Interviewer: The target is a bacterial GNAT family acetyltransferase: MEIRDVTSADIPAAVILWSRVGLTRPWNPPETDLQRALDGPTSTVLGAFDGERGLVGTAMVGHDGHRGWIYYLAVDSGHRSTGLGRQLMAAAETWLRAEGAVKVQLMIRSGNDAVLGFYDHLGYEDSDVQVRSKWLDR

The starting binder is a nanobody: QVQLQESGGGLVQPGGSLRLSCAASGFTFSLRKMRWYRQAPGEEREFVAFINNQGNATNYADSVKGRFTISRDNGKNTLYLQMNSLKPEDTAVYFCVAQDVLYGHSWGQGTQVTVSS

Predicted starting complex, target first:
């Protein structure tokens, strides 16, 4: 298992993986956002590559001058419970430390209590905040 | 073992130009995003420029935009920084940096650039 930056050549595989695990919708494909994350100095997308299966996991990681953020943590169903999610999170944290970040955050959809144990084990705590959103293109 | 060796620094008058090079070995250069940072005496390291693995996307600190150009030659495993219209505030040690998600970023030893006013 090799963990490295996703490149532009890996984008189609990443989008397929994200669609398969329910992270994207067909009418709002994320290729532009993925390319932007790859092409700037404050973000990247990590990939886990199986020699036979190709891309089997991702984590998008970035920082905004204040906090690190992780999005698009995805693990192929055949690699669940193998520790791959933990390895991707560790790599994202290593990257953020190298970027000078001192705190990393993520969001968990309401009702996804099954994933809370995973993040609790990695030392992620409830931030005691609400997230509010506004669409800027509608 | 990742190795990054900068060269091309030196003393230059204000308004002058220098081209920095960074020879890379010990990793697959064409798969790595690369950066230049700089550090003036008594200051923290400062981001200067970024280039993606293919060389077709770049980003610059506002202080150098329009004057500096980052580039790479993946066939020669070399990163470059063309520095034009140099100012005394550009005086610093310049570092070649390779992004590495497993071991943190890899840093070269640095090359001194001095712009005398």
């Amino acid at each position: 298992m090799e963990i490295r930056d996703v490149t532009s050549a890996d984008i189609p595989a990443a989008v397929i993986l994200w669609s398969r695990v329910g992270l994207t919708r067909p009418w709002n494909p994320p290729e532009t956002d993925l390319q932007r994350a790859l092409d700037g100095p404050t973000s990247t997308v990590l990939g886990a590559f199986d020699g036979e299966r190709g891309l089997v996991g991702t984590a998008m990681v970035g920082h905004d001058g204040h906090r690190g953020w992780i999005y698009y943590l995805a693990v192929d169903s055949g690699h669940r419970s193998t520790g791959l999610g933990r390895q991707l999170m560790a790599a994202a944290e290593t990257w953020l430390r190298a970027e000078g970040a001192v705190k990393v955050q993520l969001m968990i959809r309401s009702g996804n209590d099954a994933v809370l144990g995973f993040y609790d084990h990695l030392g992620y705590e409830d931030s005691d905040v609400q997230v509010r959103s506004k669409w800027l293109d509608r | 073992q990742v190795q990054l060796q900068e060269s091309g620094g030196g003393l230059v008058q204000p308004g002058g130009s220098l081209r920095l090079s960074c020879a890379a070995s010990g990793f697959t250069f064409s798969l790595r995003k690369m950066r230049w940072y700089r550090q003036a005496p008594g200051e923290e390291r400062e981001f200067v420029a970024f280039i993606n693995n293919q060389g077709n996307a770049t980003n610059y600190a506002d202080s150098v935009k329009g004057r500096f150009t980052i580039s790479r030659d993946n066939g020669k495993n070399t990163l470059y920084l063309q520095m034009n219209s140099l100012k005394p505030e550009d005086t610093a040690v310049y570092f070649c940096v390779a992004q590495d998600v497993l071991y943190g970023h890899s840093w070269g030893q640095g090359t001194q650039v001095t712009v005398s006013s």

How does it sit?

Designer: Every structure and outcome here is computed, and none is measured at the bench. Numbering is sequential along each chain, with no antibody scheme.

The binder's Arg35, Phe47, Phe50 and Asn59 surround the target's loop residue Pro41, while Lys33 in CDR1 hydrogen-bonds to target Thr44 and the Leu38 backbone. CDR3 spans a target strand, at Ile3 to Asp5, and a helix bearing Trp95, Ala98 and Glu99.

Interviewer: Call the best design so far the parent. What does the binder mutant Asn53Ala + Gln54Ser + His105Tyr do?

Designer: The modelled interface deteriorates sharply. In the parent, CDR2's Asn53 rests on target Thr7 and Gln54 grazes target Ser8, while CDR3's His105 lies against target Ala98 and hydrogen-bonds to target Glu99. The mutant has no reliable placement, so its contacts cannot identify a cause.

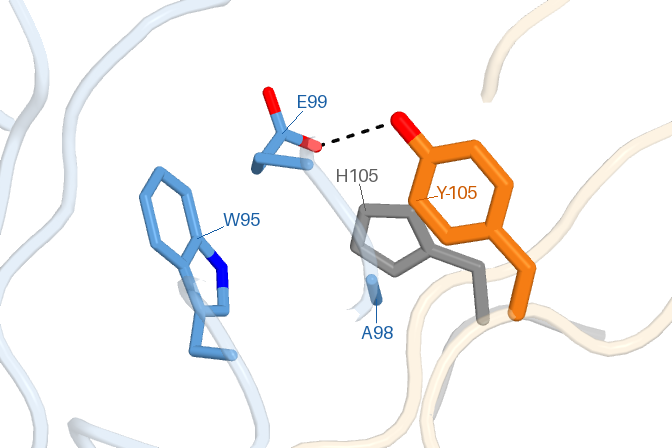
His105Tyr beside target Trp95, Ala98 and Glu99, with the old side chain gray, the new one orange and the target blue. The close-ups each come from a single predicted structure, whose polar contacts are dashed; the description keeps to bonds found in a majority of the models.

Interviewer: And His105Tyr alone?

Designer: A large predicted loss, again without a dependable pose. In this parent, replacing the histidine is enough to do the damage. The larger ring may be hard to fit against target Ala98 and Glu99 with CDR3 as it stands.

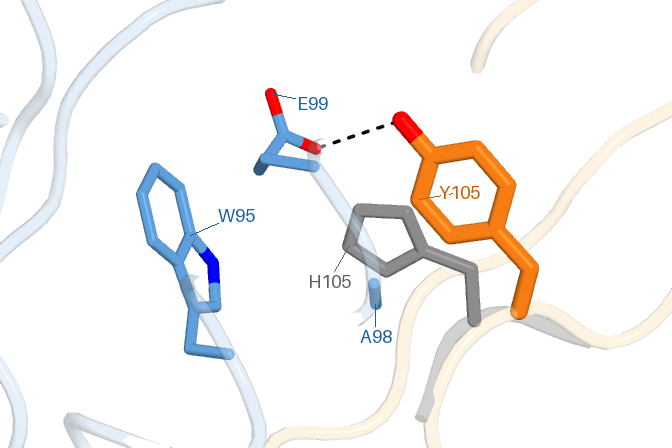
His105Tyr with target Trp95, Ala98 and Glu99.

Interviewer: What about Lys33Arg + Asn59Tyr?

Designer: It is about level by the score, so the parent stays. Arg33 keeps the lysine's contacts and adds a salt bridge to target Asp5 and hydrogen bonds to the target backbone at Gly40 and Ser43. In CDR2, Tyr59 meets target Pro41 as asparagine does. Binder Gln99 loses its packing against target Trp95, which may offset the new bonds.

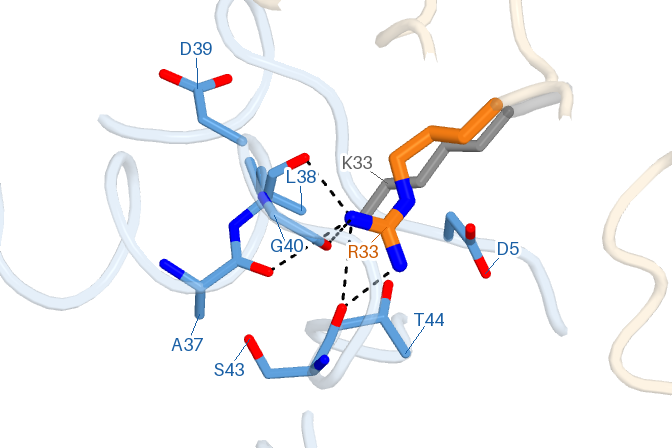
Lys33Arg among target Asp5, Leu38, Gly40, Ser43 and Thr44.

Interviewer: How does Lys33Arg + Phe50Tyr + Ala57Ser fare?

Designer: It is computed to be strongly unfavorable, and its position is uncertain. In the parent's CDR2, Phe50 covers target Asp39, Gly40 and Pro41, and Ala57 touches that same aspartate. Both substitutions there add a hydroxyl, which could be costly to bury, but neither is isolated here.

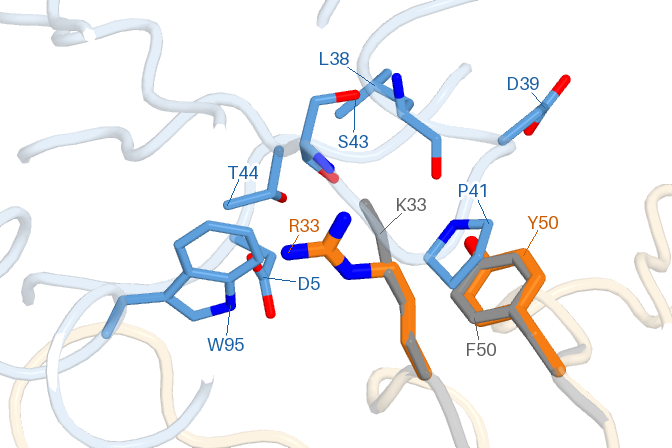
Lys33Arg + Phe50Tyr laid onto the parent's pose, near target Asp5, Asp39, Pro41 and Thr44.

Interviewer: What happens with Gln99Asn?

Designer: The mutant is far inferior by the score. The binder's Gln99, in CDR3, hydrogen-bonds to target Asp5 and Trp95, linking strand and helix. Asparagine offers the same amide on a chain one carbon shorter, and no convincing pose emerges, which suggests that reach matters.

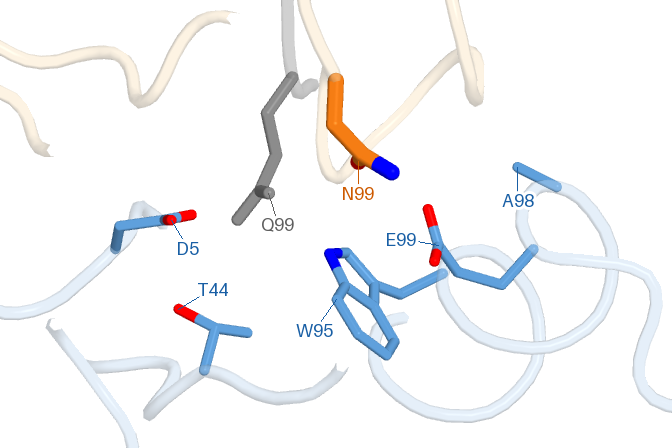
Gln99Asn near target Asp5, Thr44 and Trp95.

Interviewer: And Phe50Trp?

Designer: The predicted loss is large, with no settled placement. Phenylalanine lies against the target loop from Asp39 to Pro41, and tryptophan's double ring is probably too bulky for that spot.

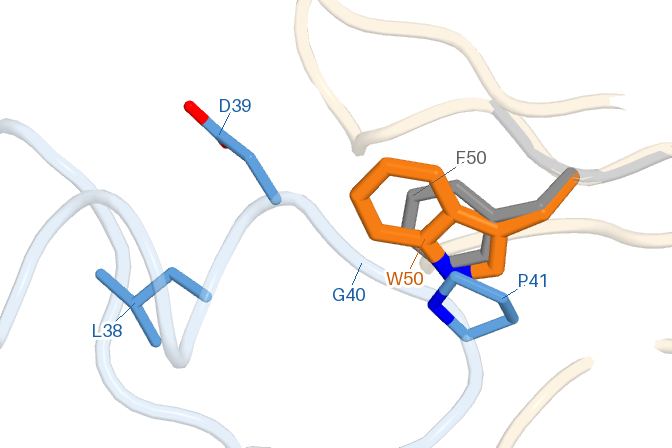
Phe50Trp laid onto the parent's pose, beside target Leu38 to Pro41.

Interviewer: What comes of Gln54Asp + Asn59Tyr?

Designer: The modelled interface improves, and this becomes the parent. Asp54 only skims target Ser8, like the glutamine, and Tyr59 keeps the contact with target Pro41. Aromatic rings often pack well against proline, but the contacts show no clear reason for the gain, and neither substitution can take sole credit.

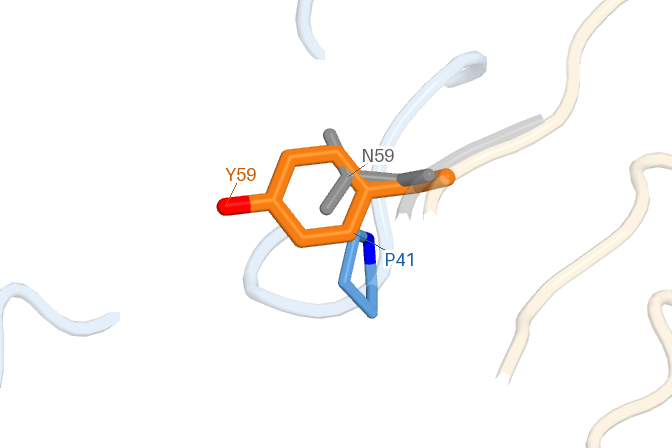
Asn59Tyr beside target Pro41.

Interviewer: How about Arg35Trp + Phe50Val?

Designer: That pair is computed to be highly unfavorable, leaving no trustworthy pose. CDR1's Arg35 normally lies against target Pro41, bonds to its backbone and forms a salt bridge with target Glu99. Tryptophan lacks the charge, and valine offers the loop less surface than phenylalanine. Either could be responsible.

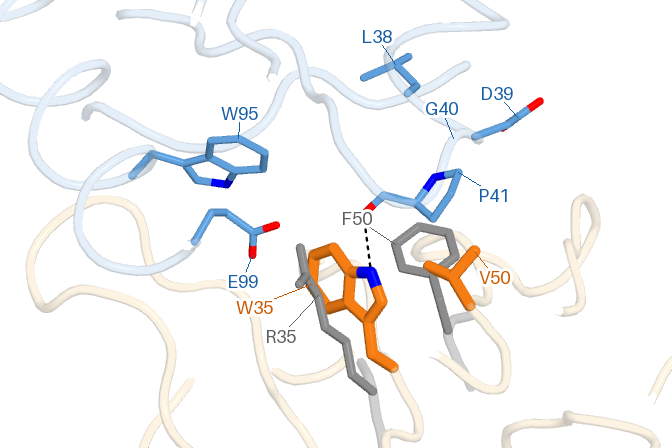
Arg35Trp + Phe50Val with target Asp39, Pro41, Trp95 and Glu99.

Interviewer: And Lys33Arg + Gln99Glu + Tyr103Arg?

Designer: A predicted gain, and all three are carried forward. Arg33 gives up the lysine's contacts with target Leu38 but holds target Thr44, bonds to the Gly40 and Ser43 backbone, and pairs with target Asp5. The binder's new Glu99 hydrogen-bonds to target Trp95, although it trades a hydrogen bond with target Asp5 for a close approach of like charges. The arginine may ease that repulsion. CDR3's Arg103, like the tyrosine, hardly reaches target Thr94. Their separate contributions are unknown.

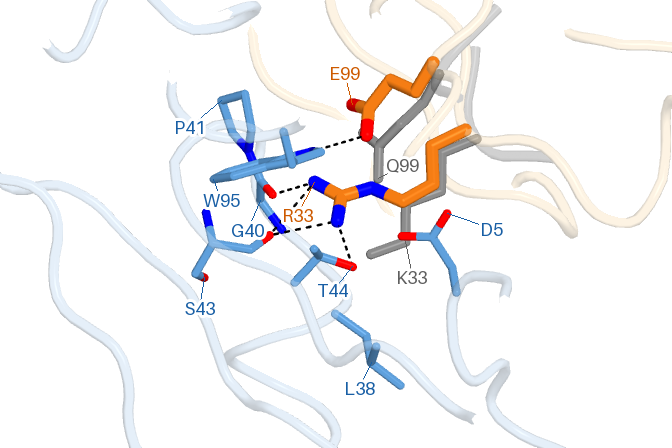
Lys33Arg + Gln99Glu among target Asp5, Gly40, Ser43, Thr44 and Trp95.

Interviewer: What does Ala57Leu + Val101Tyr give?

Designer: A mutant inferior by the score. Leu57 still touches target Asp39. In CDR3, Tyr101 leaves target Ile3, keeps target Arg4 and Leu46, and adds packing with target Trp95 and a hydrogen bond to target Asp5. Elsewhere, binder Phe50 and Asn52 lose their contacts with target Asp39. The bigger side chains may shift the binder, gaining contacts on one side at the loop's expense.

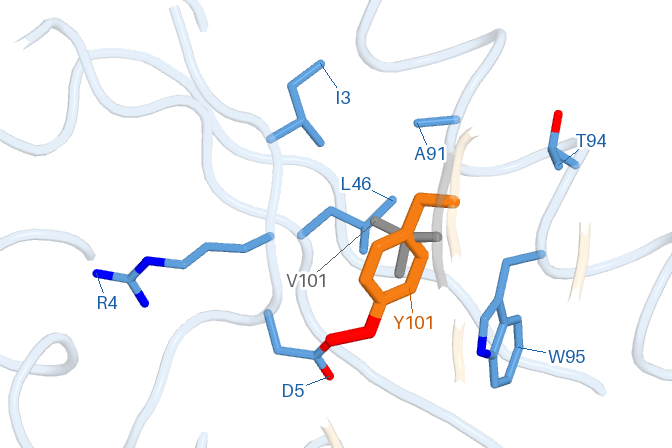
Val101Tyr near target Ile3, Arg4, Asp5, Leu46 and Trp95.

Interviewer: And Phe50Tyr by itself?

Designer: The modelled interface deteriorates. Tyr50 preserves the loop packing and adds a hydrogen bond to the backbone of target Leu38, but binder Asn52 loses its bond to target Asp39. Accommodating the hydroxyl seems to cost more than it returns.

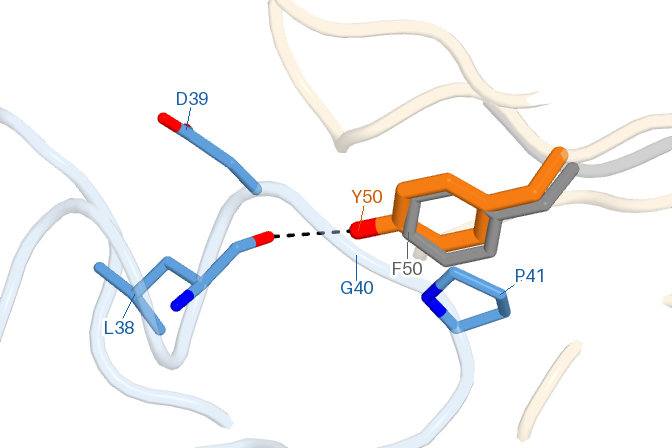
Phe50Tyr beside target Leu38, Asp39, Gly40 and Pro41.

Interviewer: What about Arg33Val + Arg35Lys + Asp100His?

Designer: It brings a heavy predicted loss and cannot be placed with confidence. Valine cannot reproduce Arg33's polar bonds to the target, and lysine keeps Arg35's charge without its broad hydrogen-bonding group. CDR3's Asp100 has no consistent target contact, so the arginines are the likelier explanation, though that is an inference.

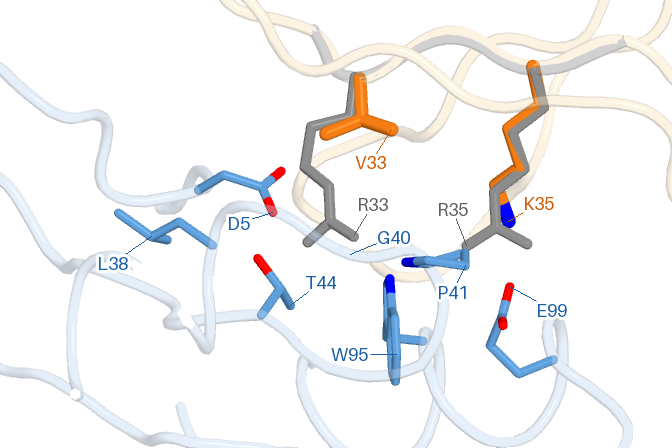
Arg33Val + Arg35Lys laid onto the parent's pose, near target Asp5, Pro41, Thr44 and Glu99.

Interviewer: How does Val101Pro do?

Designer: It is superior by the score and becomes the parent. Valine contacts target Ile3, Arg4 and Leu46, whereas proline retains only Leu46, so the contacts do not explain the result. Proline restricts the backbone and may hold CDR3 in a suitable shape.

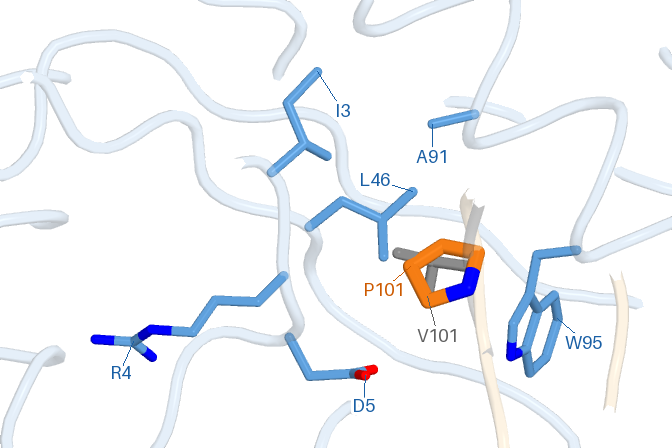
Val101Pro with target Ile3, Arg4 and Leu46.

Interviewer: And Arg35Phe + Phe50Lys + Glu99Asn?

Designer: The modelled interface deteriorates severely, with no credible pose. The mutant removes the arginine that pairs with target Glu99, puts a charge where a ring covers target Pro41, and shortens the side chain that reaches target Trp95. Any of these might contribute.

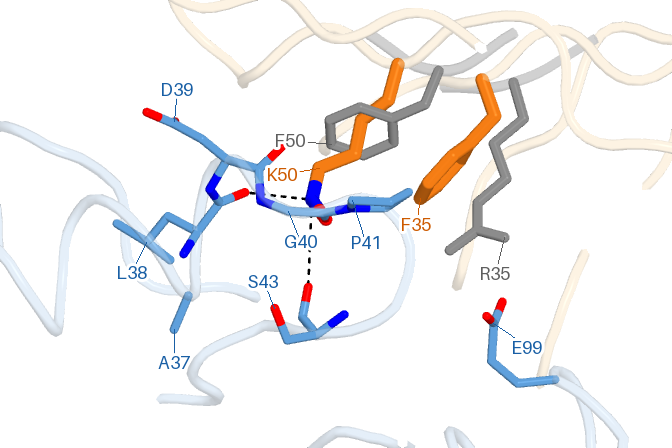
Arg35Phe + Phe50Lys near target Asp39, Gly40, Pro41 and Glu99.

Interviewer: What happens with Arg35Asn + Asn52Glu?

Designer: It is far inferior by the score, and its placement is unresolved. Asn35 is short and neutral, so it cannot form the salt bridge to target Glu99. CDR2's Asn52 only brushes target Leu38 and Asp39 in this parent, and a glutamate there may be repelled by the aspartate.

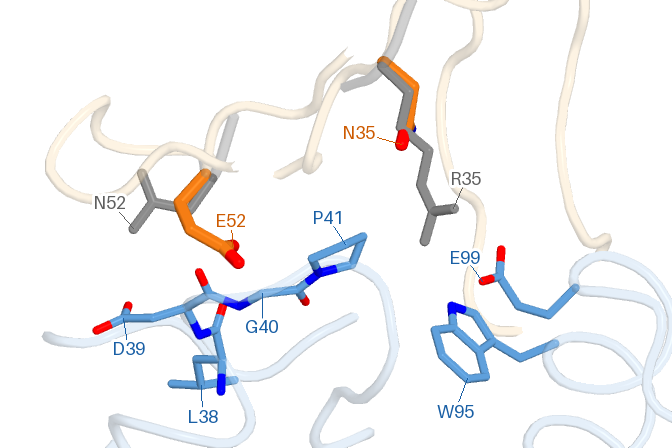
Arg35Asn + Asn52Glu laid onto the parent's pose, beside target Leu38, Asp39, Pro41 and Glu99.

Interviewer: And Leu31Ser + Phe50Met + His105Met?

Designer: A large predicted loss, with no firm pose to inspect. Serine shrinks the CDR1 side chain that leans on target Arg4. Flexible methionines replace both the ring over the target loop and the histidine bonded to target Glu99. Three patches change together, so the cause cannot be narrowed down.

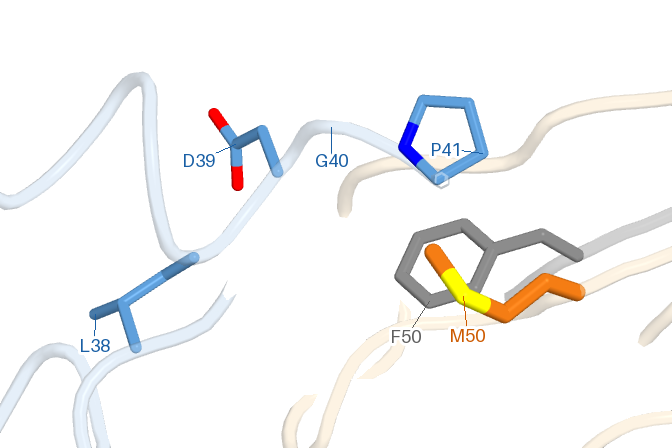
Phe50Met beside target Leu38 to Pro41.

Interviewer: What does Phe50Ile + Asp54Glu do?

Designer: It is computed to be very unfavorable. Ile50 reaches target Pro41 but no longer covers Asp39 or Gly40 there. Binder Arg33 loses its salt bridge to target Asp5, and both CDR1 arginines at the loop lose some packing. Glu54 remains marginal at target Ser8. This suggests that the flat ring helps seat its neighbors, although the substitutions are not separated.

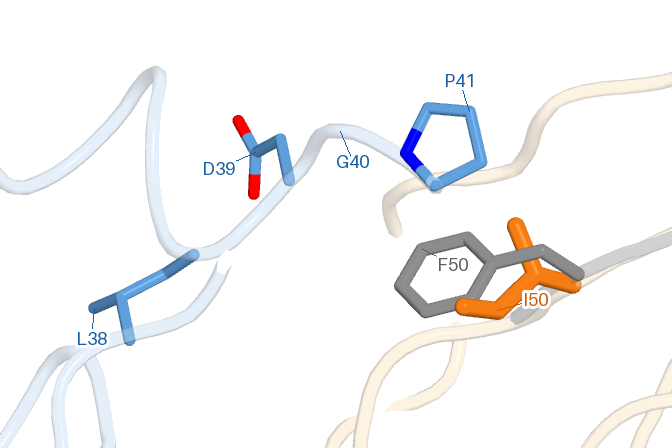
Phe50Ile with target Asp39, Gly40 and Pro41.

Interviewer: How about Asn56Ser + Leu102Tyr + His105Tyr?

Designer: The modelled interface improves, and all three are kept. CDR2's Ser56, like the asparagine, makes no lasting target contact. In CDR3, Tyr102 retains leucine's packing against target Ile3 and adds a hydrogen bond to its backbone, and Pro101 now touches that residue too. Tyr105 makes histidine's contacts with target Ala98 and Glu99.

His105Tyr alone is a large predicted loss in the starting design, so its effect appears to depend on its surroundings, perhaps the altered CDR3.

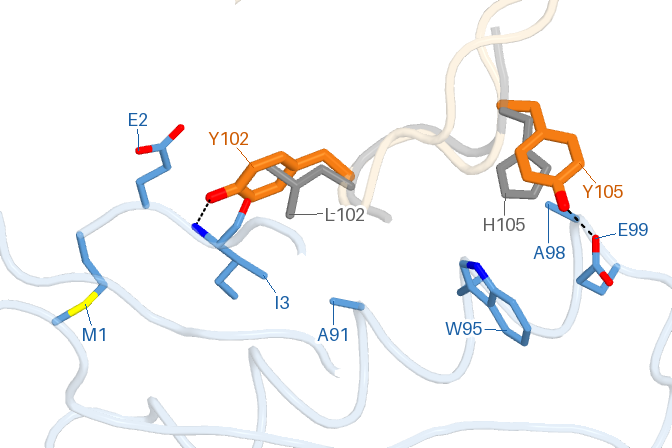
Leu102Tyr + His105Tyr near target Ile3, Trp95, Ala98 and Glu99.

Interviewer: Which design is best overall?

Designer: That mutant, which is far superior to the start by the score and has a confidently predicted interface: QVQLQESGGGLVQPGGSLRLSCAASGFTFSLRRMRWYRQAPGEEREFVAFINNDGSATYYADSVKGRFTISRDNGKNTLYLQMNSLKPEDTAVYFCVAEDPYRGYSWGQGTQVTVSS

It carries Lys33Arg + Gln54Asp + Asn56Ser + Asn59Tyr + Gln99Glu + Val101Pro + Leu102Tyr + Tyr103Arg + His105Tyr.

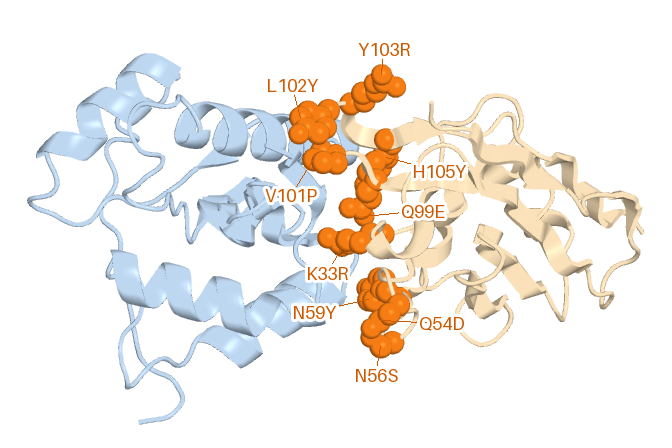
The whole final complex, with the target pale blue, the binder pale orange and side chains that differ from the start as orange spheres.

Interviewer: What does this target want from a binder?

Designer: The predictions favor aromatic rings around target Pro41, supplied by binder Phe47, Phe50 and Tyr59. They favor arginines at binder positions 33 and 35, which bond to the target backbone and pair with target Asp5 and Glu99, respectively. In CDR3, they favor a polar side chain at 99 long enough to reach target Trp95, proline at 101 and, in that setting, tyrosines at 102 and 105 against target Ile3 and the helix.

They argue against replacing binder Phe50, even with another aromatic, or shortening binder residue 99. Every mutant lacking Arg35 is also a large predicted loss, though each has other substitutions. Extra contacts do not help in these models when they come at the cost of existing ones on the target loop.